Designing a minibinder against a head-to-tail stopper

The target is the head-to-tail stopper from Micrococcales, or possibly one domain of it.

Target sequence: MSELDDFYVHTVTVETLTGTDGYGRELFAAPVILTPPDTGVFVEQKRRMVRDANGAEVISESTVYGRPEAADLFLPGSRVTYRGATSHVLTVALNDSGDLELPDHIQVALT

Starting binder sequence: NPSPAALRRMQRMLREMRRLLRHGGYDPRELAFFQTLLDIMEAAVRDGEIPDEEVLALLDRAIAIMRRYSRGQ

Structure prediction before any mutation:
Amino acid sequence: MSELDDFYVHTVTVETLTGTDGYGRELFAAPVILTPPDTGVFVEQKRRMVRDANGAEVISESTVYGRPEAADLFLPGSRVTYRGATSHVLTVALNDSGDLELPDHIQVALT
Amino acid sequence: NPSPAALRRMQRMLREMRRLLRHGGYDPRELAFFQTLLDIMEAAVRDGEIPDEEVLALLDRAIAIMRRYSRGQ
């Protein structure tokens, strides 16, 4: 139980990007529902400038804050659905406190 | 949507969190964490989806955590 657990009050569905088929279509893993109290996230709807994997500055329309255990679900290009709207993962950052008593968390920028 | 009285109290608490971020003497890892708390609380107040008493309790908790690590006056 981390000090951030009470803050994670939102539900999202994540479809992790797993590859491309022989026709160039993106392939996604089965949907995973992240929901309070155990796996929930916080979705901040606020535009931010972020750098994508190629170093280009792009505008993120929303941000998901969550538990570090979920980091592997949010590979760049993955689909995230929040309240019926689907966005794609731009970046995933891990905020690791190291030897501090503050909880680690991820920050996921969405299109 | 918060009541007008709750909103005024929430805004005072957000101002305190902003003050602590500027003057708390936090190191870079503490700043990243406390910036996250502030971003979450600003969104929660703005969106008005969480019950007032729960938002106020979370704001109290966030401020208490920030003060525990503060090195400022």

Every structure and outcome here is a computed prediction, not a laboratory measurement.

For binding to the target, is the R29K+R61K variant an upgrade or a downgrade? A predicted upgrade. In the binder's second helix, K29 hydrogen-bonds to the backbone of target D96, where arginine used that of S97. In the third helix, K61 keeps the salt bridge to target D6 and adds contact with F7. Both changes preserve positive charge, and either could be responsible. This becomes the best design so far.

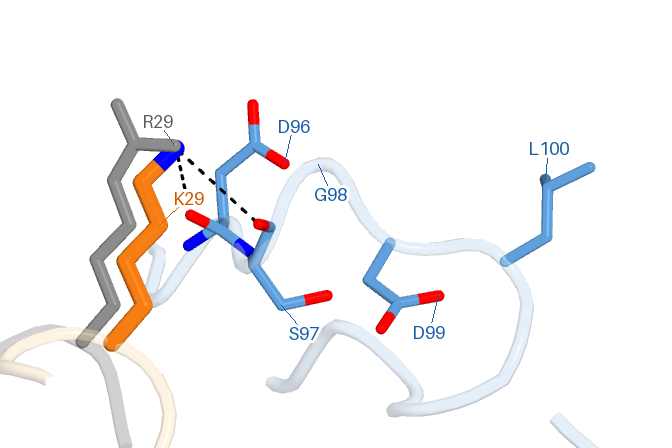
R29K near target D96, S97 and L100, with the old side chain gray, the new one orange and target residues blue. In every panel, a dashed line is a polar contact in that particular model; the discussion ignores those that don't recur across predictions.

If L37H+E49D were the only difference from the best design so far, would binding remain the same? No, it is predicted to fall sharply. Binder H37, in the second helix, still meets target L4 and F7, and the binder's loop residue D49 still pairs with target R83. Placing polar histidine against hydrophobic side chains may be costly, though the shorter acid could also matter. Neither change is kept.

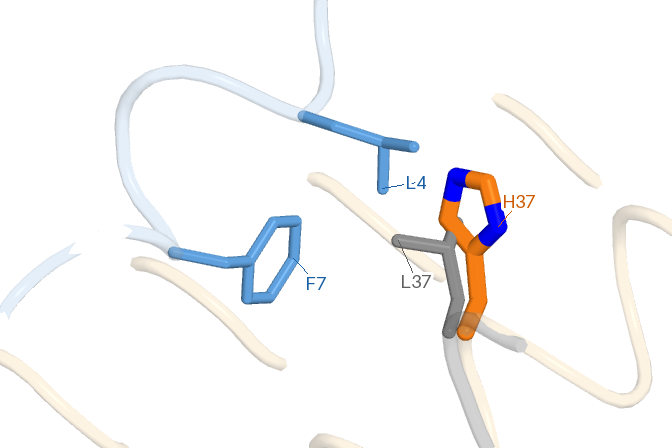
L37H beside target L4 and F7.

Does K29H+L37S favour binding or disfavour it? The prediction strongly disfavours it, and the pair is dropped. No reliable bound arrangement emerges, so there are no new contacts to inspect. Small, polar serine probably cannot cover target L4 and F7 as leucine does, but replacing the lysine that bonds to target D96 may contribute too.

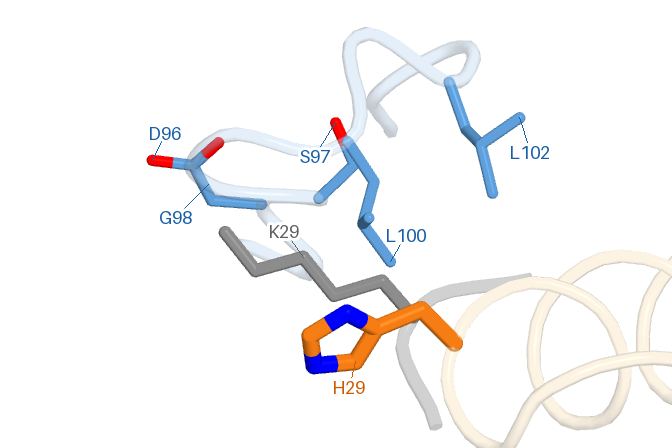
K29H with target D96, S97, L100 and L102.

After I65M, how well does this binder bind? Probably better than before, according to the prediction. This third-helix position rests against target E3 with either side chain, so the contacts do not explain the gain. Flexible, unbranched methionine may simply settle there more easily. M65 is carried forward.

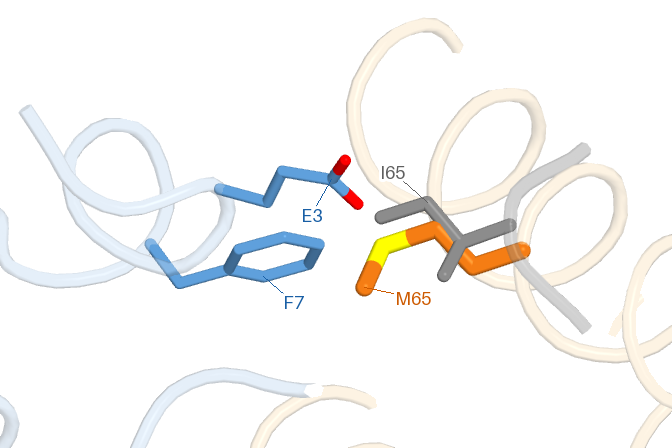
I65M near target E3 and F7.

Is the E54R variant an upgrade or a downgrade for binding? Neither; a predicted sideways move. In the binder's third helix, glutamate only grazes target V9, and arginine only grazes D6 and V9. The position seems too peripheral for a charge reversal to matter much, and E54 stays.

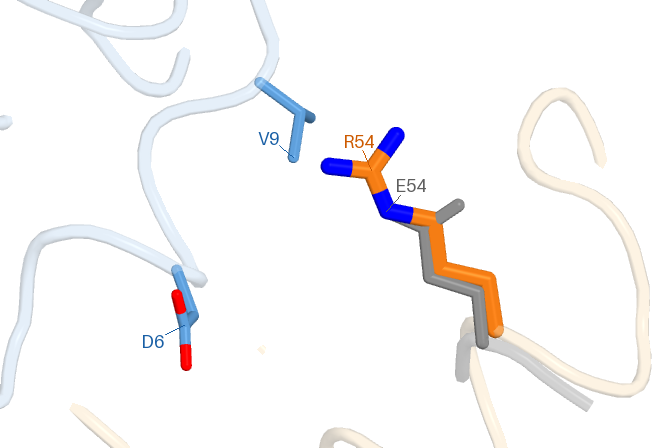
E54R near target D6 and V9.

If T36F were the only change, would binding remain the same? Yes, it is expected to stay about level. In the second helix, phenylalanine keeps threonine's contacts with target Y65 and H105 and reaches L4, but gives up the hydrogen bond to H105. Binder L37 and I40 each lose some hydrophobic contact, so gains and losses may cancel. T36 stays.

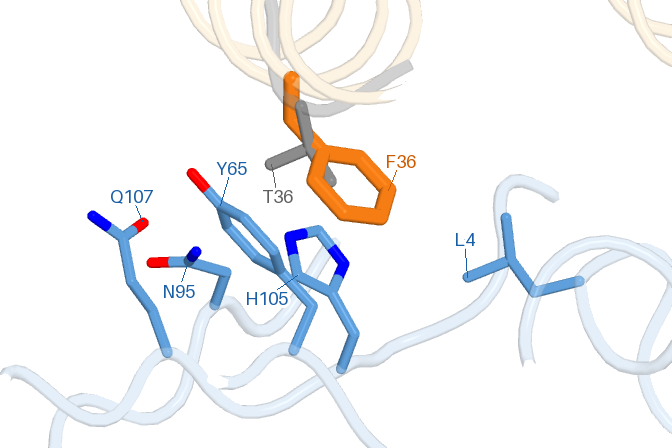
T36F among target L4, Y65 and H105.

Does D39Y favour binding or disfavour it? Disfavours it, as modelled. Binder D39, in the second helix, forms a salt bridge with target R48 while lying near the like-charged E44. Tyrosine hydrogen-bonds to R48 and lies against it and target Y65, but has no charge. The salt bridge appears to be worth more than the added packing and relief from repulsion, so D39 remains.

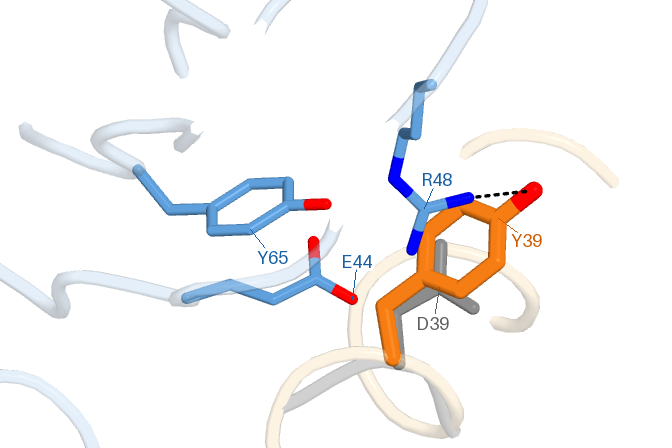
D39Y with target E44, R48 and Y65.

After F33I+L58Y, how well is the binder predicted to bind? About as well as before. In the second helix, I33 loses target L4, keeps L102 and P103, and adds S97 and H105. In the third, Y58 stays on target F7 and trades contact with D6 for a hydrogen bond to the E3 backbone. The changes may each be tolerated or may offset one another, and neither is adopted.

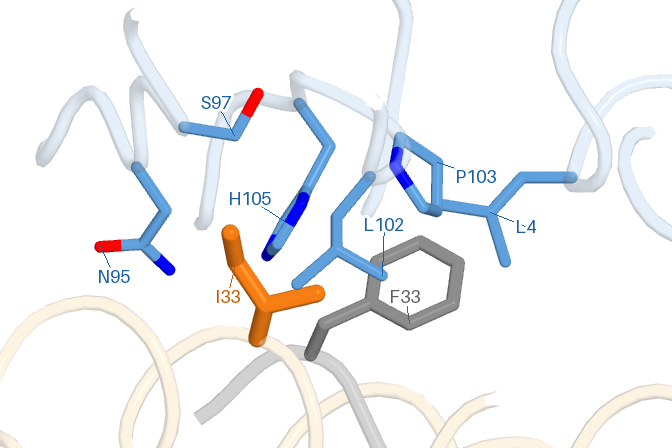
F33I among target L4, S97, L102, P103 and H105.

For binding, is E16R+M65F an upgrade or a downgrade? A large predicted downgrade. Binder position 16, in the first helix, has no stable contact with the target in either form. F65 extends beyond target E3 to L102 and P103, while binder F34 loses target L102 and binder K61 loses its hydrogen bond to the E3 backbone. The ring may crowd its neighbours, although an indirect effect of R16 cannot be excluded. Both are discarded.

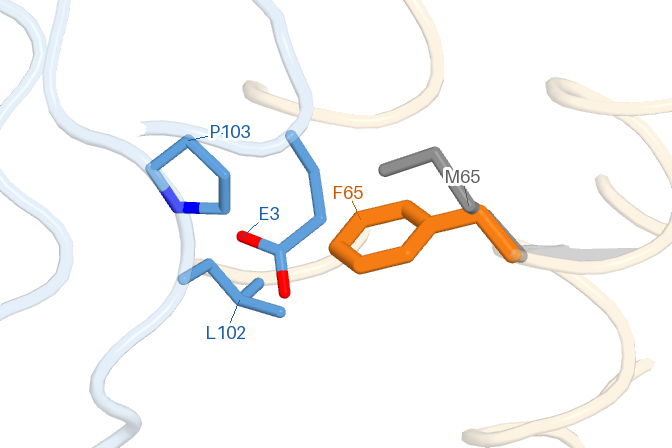
M65F beside target E3, L102 and P103.

With L37F as the only difference, would binding hold steady? No, it is predicted to decrease. Leucine touches target L4 and F7, whereas phenylalanine touches L4 and P103. Binder F33 also slips off target L4, and binder K61 off target F7. Being hydrophobic is apparently not enough here, and leucine's size and shape seem to fit better. L37 stays.

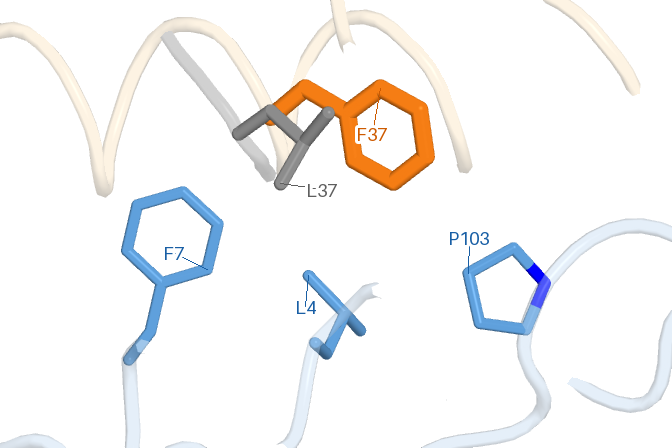
L37F with target L4, F7 and P103.

Does A43L favour binding or disfavour it? It strongly disfavours predicted binding. This second-helix alanine sits against target F42 and E44, and leucine retains only F42. Farther away, binder K29 and T36 lose their hydrogen bonds to target D96 and H105. A larger side chain at such a close approach may lever the helix out of place, so A43 is retained.

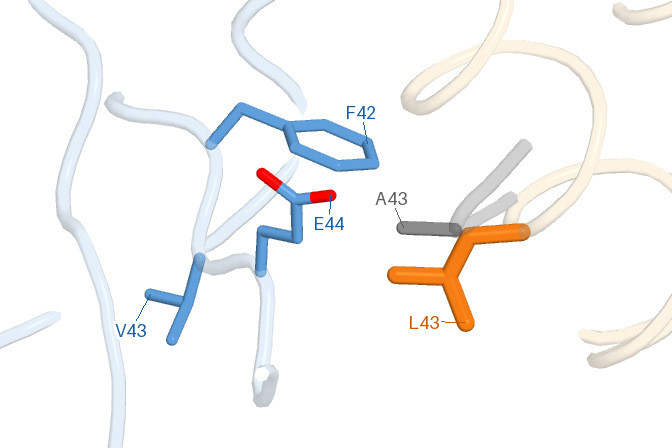
A43L beside target F42, V43 and E44.

After K29N+A44Y, how well does the binder bind? Probably far less well, by the prediction. N29 touches target S97 but lacks lysine's bond to D96. In the second helix, Y44 keeps alanine's contact with target F42, reaches V9 and hydrogen-bonds to the F7 backbone, while binder I50 loses V9. Tyrosine may be displacing useful packing, but its effect cannot be separated from that of N29. Neither goes forward.

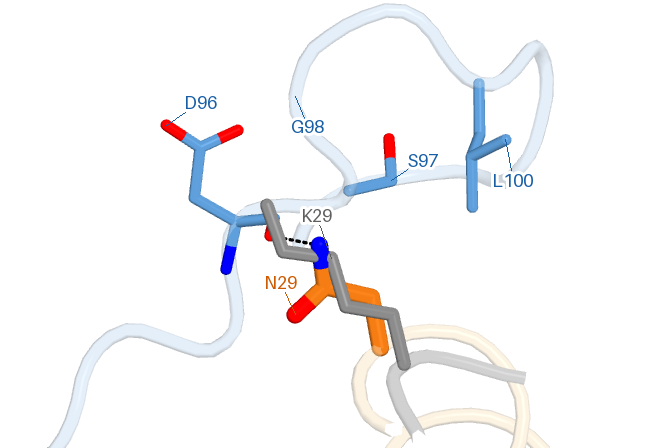
K29N near target D96, S97 and L100.

Is I40L+L58H an upgrade or a downgrade for binding? A steep downgrade in the prediction. Second-helix L40 still meets target F7, F42 and Y65, and binder H58 still meets target D6 and F7, so their partners do not explain it. Elsewhere, binder A44 loses target F42 and binder K61 loses target E3. Altered branching at 40 or a polar ring beside F7 could be responsible, and the pair is set aside.

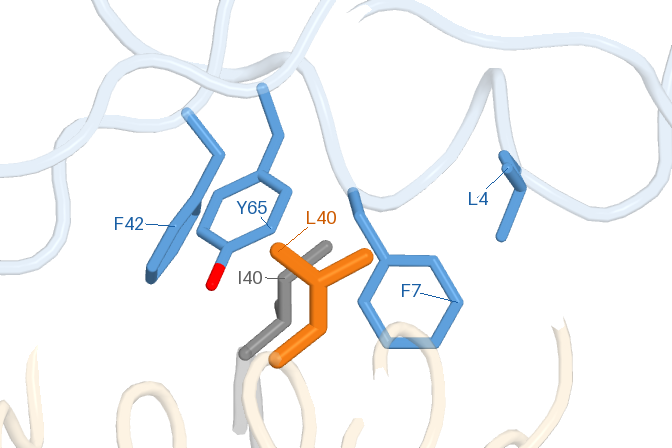
I40L among target F7, F42 and Y65.

If A43I+R68M were the only difference, would binding remain the same? No, it is expected to drop greatly, and the binder cannot be placed on the target with confidence. Isoleucine adds bulk where leucine alone fares badly, and methionine cannot form the salt bridge that third-helix R68 makes with target E3. Either could hurt, and both are rejected.

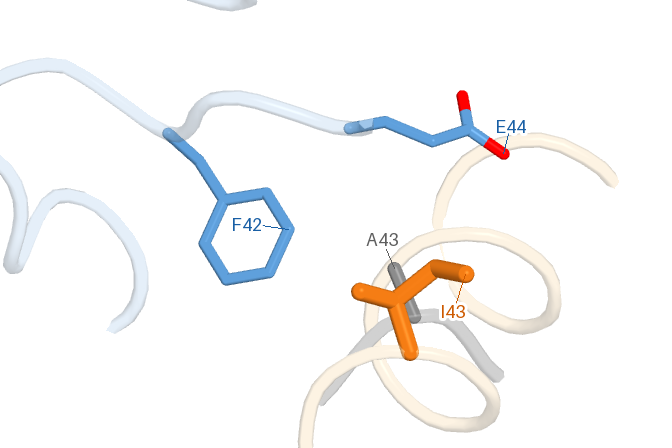
A43I beside target F42 and E44.

Does Y69K favour predicted binding or disfavour it? Neither, it seems. Near the end of the third helix, tyrosine leans on target L102 and hydrogen-bonds to E101. Lysine also leans on L102 and bonds to the target's L100 backbone instead. Its long carbon chain may stand in for the ring, but with no clear gain, Y69 stays.

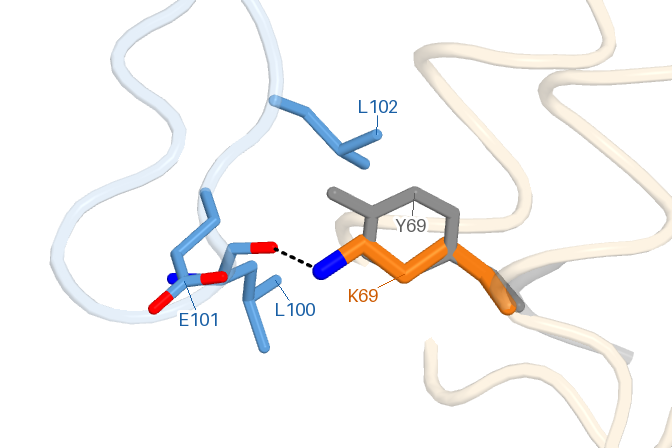
Y69K with target L100, E101 and L102.

After L58M, how well is this binder expected to bind? Probably better than before. Methionine keeps target F7 and exchanges contact with charged D6 for hydrophobic V9, plausibly a better match for a flexible, nonpolar side chain. The salt bridge to target R83 also passes from binder E49 to D47, and binder T36 loses its hydrogen bond to target H105. M58 joins the best design so far.

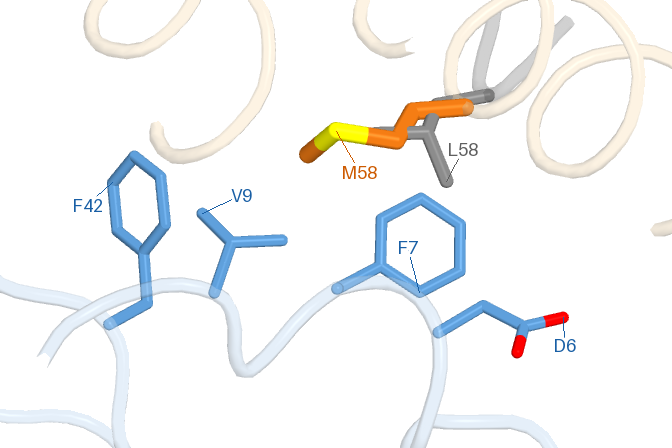
L58M among target D6, F7, V9 and F42.

For binding to the target, is T36R an upgrade or a downgrade? Neither; the computed result is about level. Arginine keeps the contact with target Y65, reaches N95 and hydrogen-bonds to H105. As in the step with phenylalanine, the site seems to have room for a large side chain without rewarding it. T36 remains.

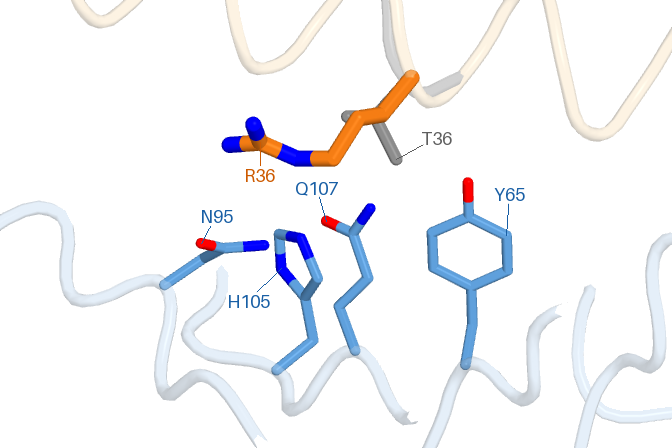
T36R near target Y65, N95 and H105.

If D27R+E54Q were the only difference from the best design so far, would binding remain the same? No, it is predicted to increase. In a binder loop, R27 brushes target L100, where aspartate has no lasting contact. Q54 only skims target V9, as glutamate does, and binder M65 gains target P103. These light contacts explain little. Removing negative charges may suit the acidic target, though E54R alone makes no clear difference. The changes are kept together, with neither singled out for credit.

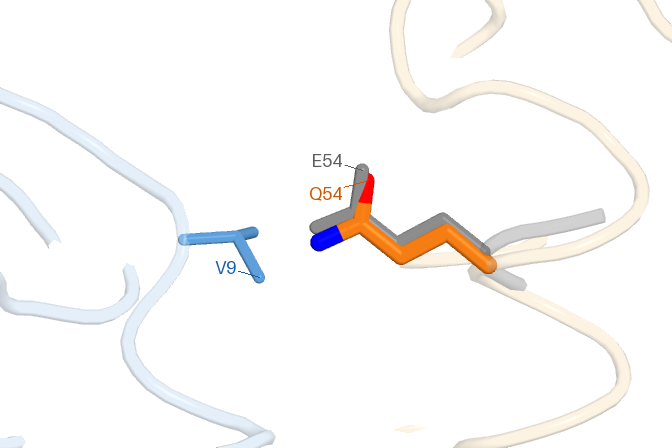
E54Q beside target V9.

Does R27F+Y69F favour binding or disfavour it? Neither, the prediction suggests. F27 rests more fully on target L100 than arginine does, and F69 keeps tyrosine's contact with target L102. Binder K61 loses its hydrogen bond to the target's E3 backbone, which may offset the added packing. The pair is not adopted.

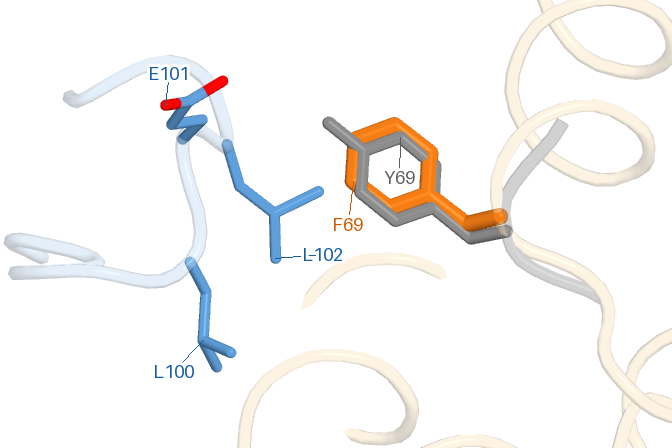
Y69F with target L100, E101 and L102.

The best design overall carries D27R+R29K+E54Q+L58M+R61K+I65M. It is predicted to bind far better than the starting sequence, and its interface is modelled with confidence.

Final binder sequence: NPSPAALRRMQRMLREMRRLLRHGGYRPKELAFFQTLLDIMEAAVRDGEIPDEQVLAMLDKAIAMMRRYSRGQ

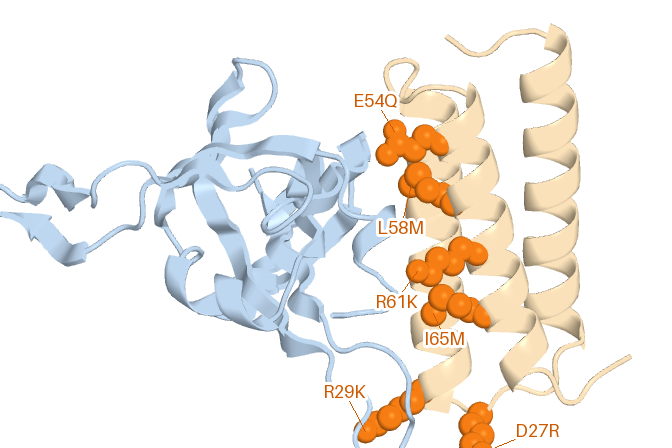
The whole final complex, with the target pale blue, the binder pale orange and side chains that differ from the start as orange spheres.

For this target, the predictions favour a closely fitted hydrophobic face built from the binder's second and third helices. Binder L37, M41, M58 and A62 gather around target F7, binder I40 lies on target F42 and Y65, and binder F33 covers target L4, L102, P103 and H105. Leucine is preferred at 37, flexible methionine at 58 and 65, and small alanine at 43. Keeping I40 and A44 also looks prudent, though that evidence comes from paired changes.

Around this face, the favoured designs match the target's charges: binder D39 with target R48, binder D47 or E49 with target R83, binder K61 with target D6, and binder R68 with target E3. Lysines at binder positions 29 and 61 are favoured as a pair, as are R27 and Q54, while positions 36 and 69 accept quite different side chains. The predictions argue against added bulk at 43, an aromatic ring or probably a polar residue at 37, and trading the acid at 39 for tyrosine. A larger side chain that gains contacts of its own often costs its neighbours theirs, so each change is best judged across the whole interface.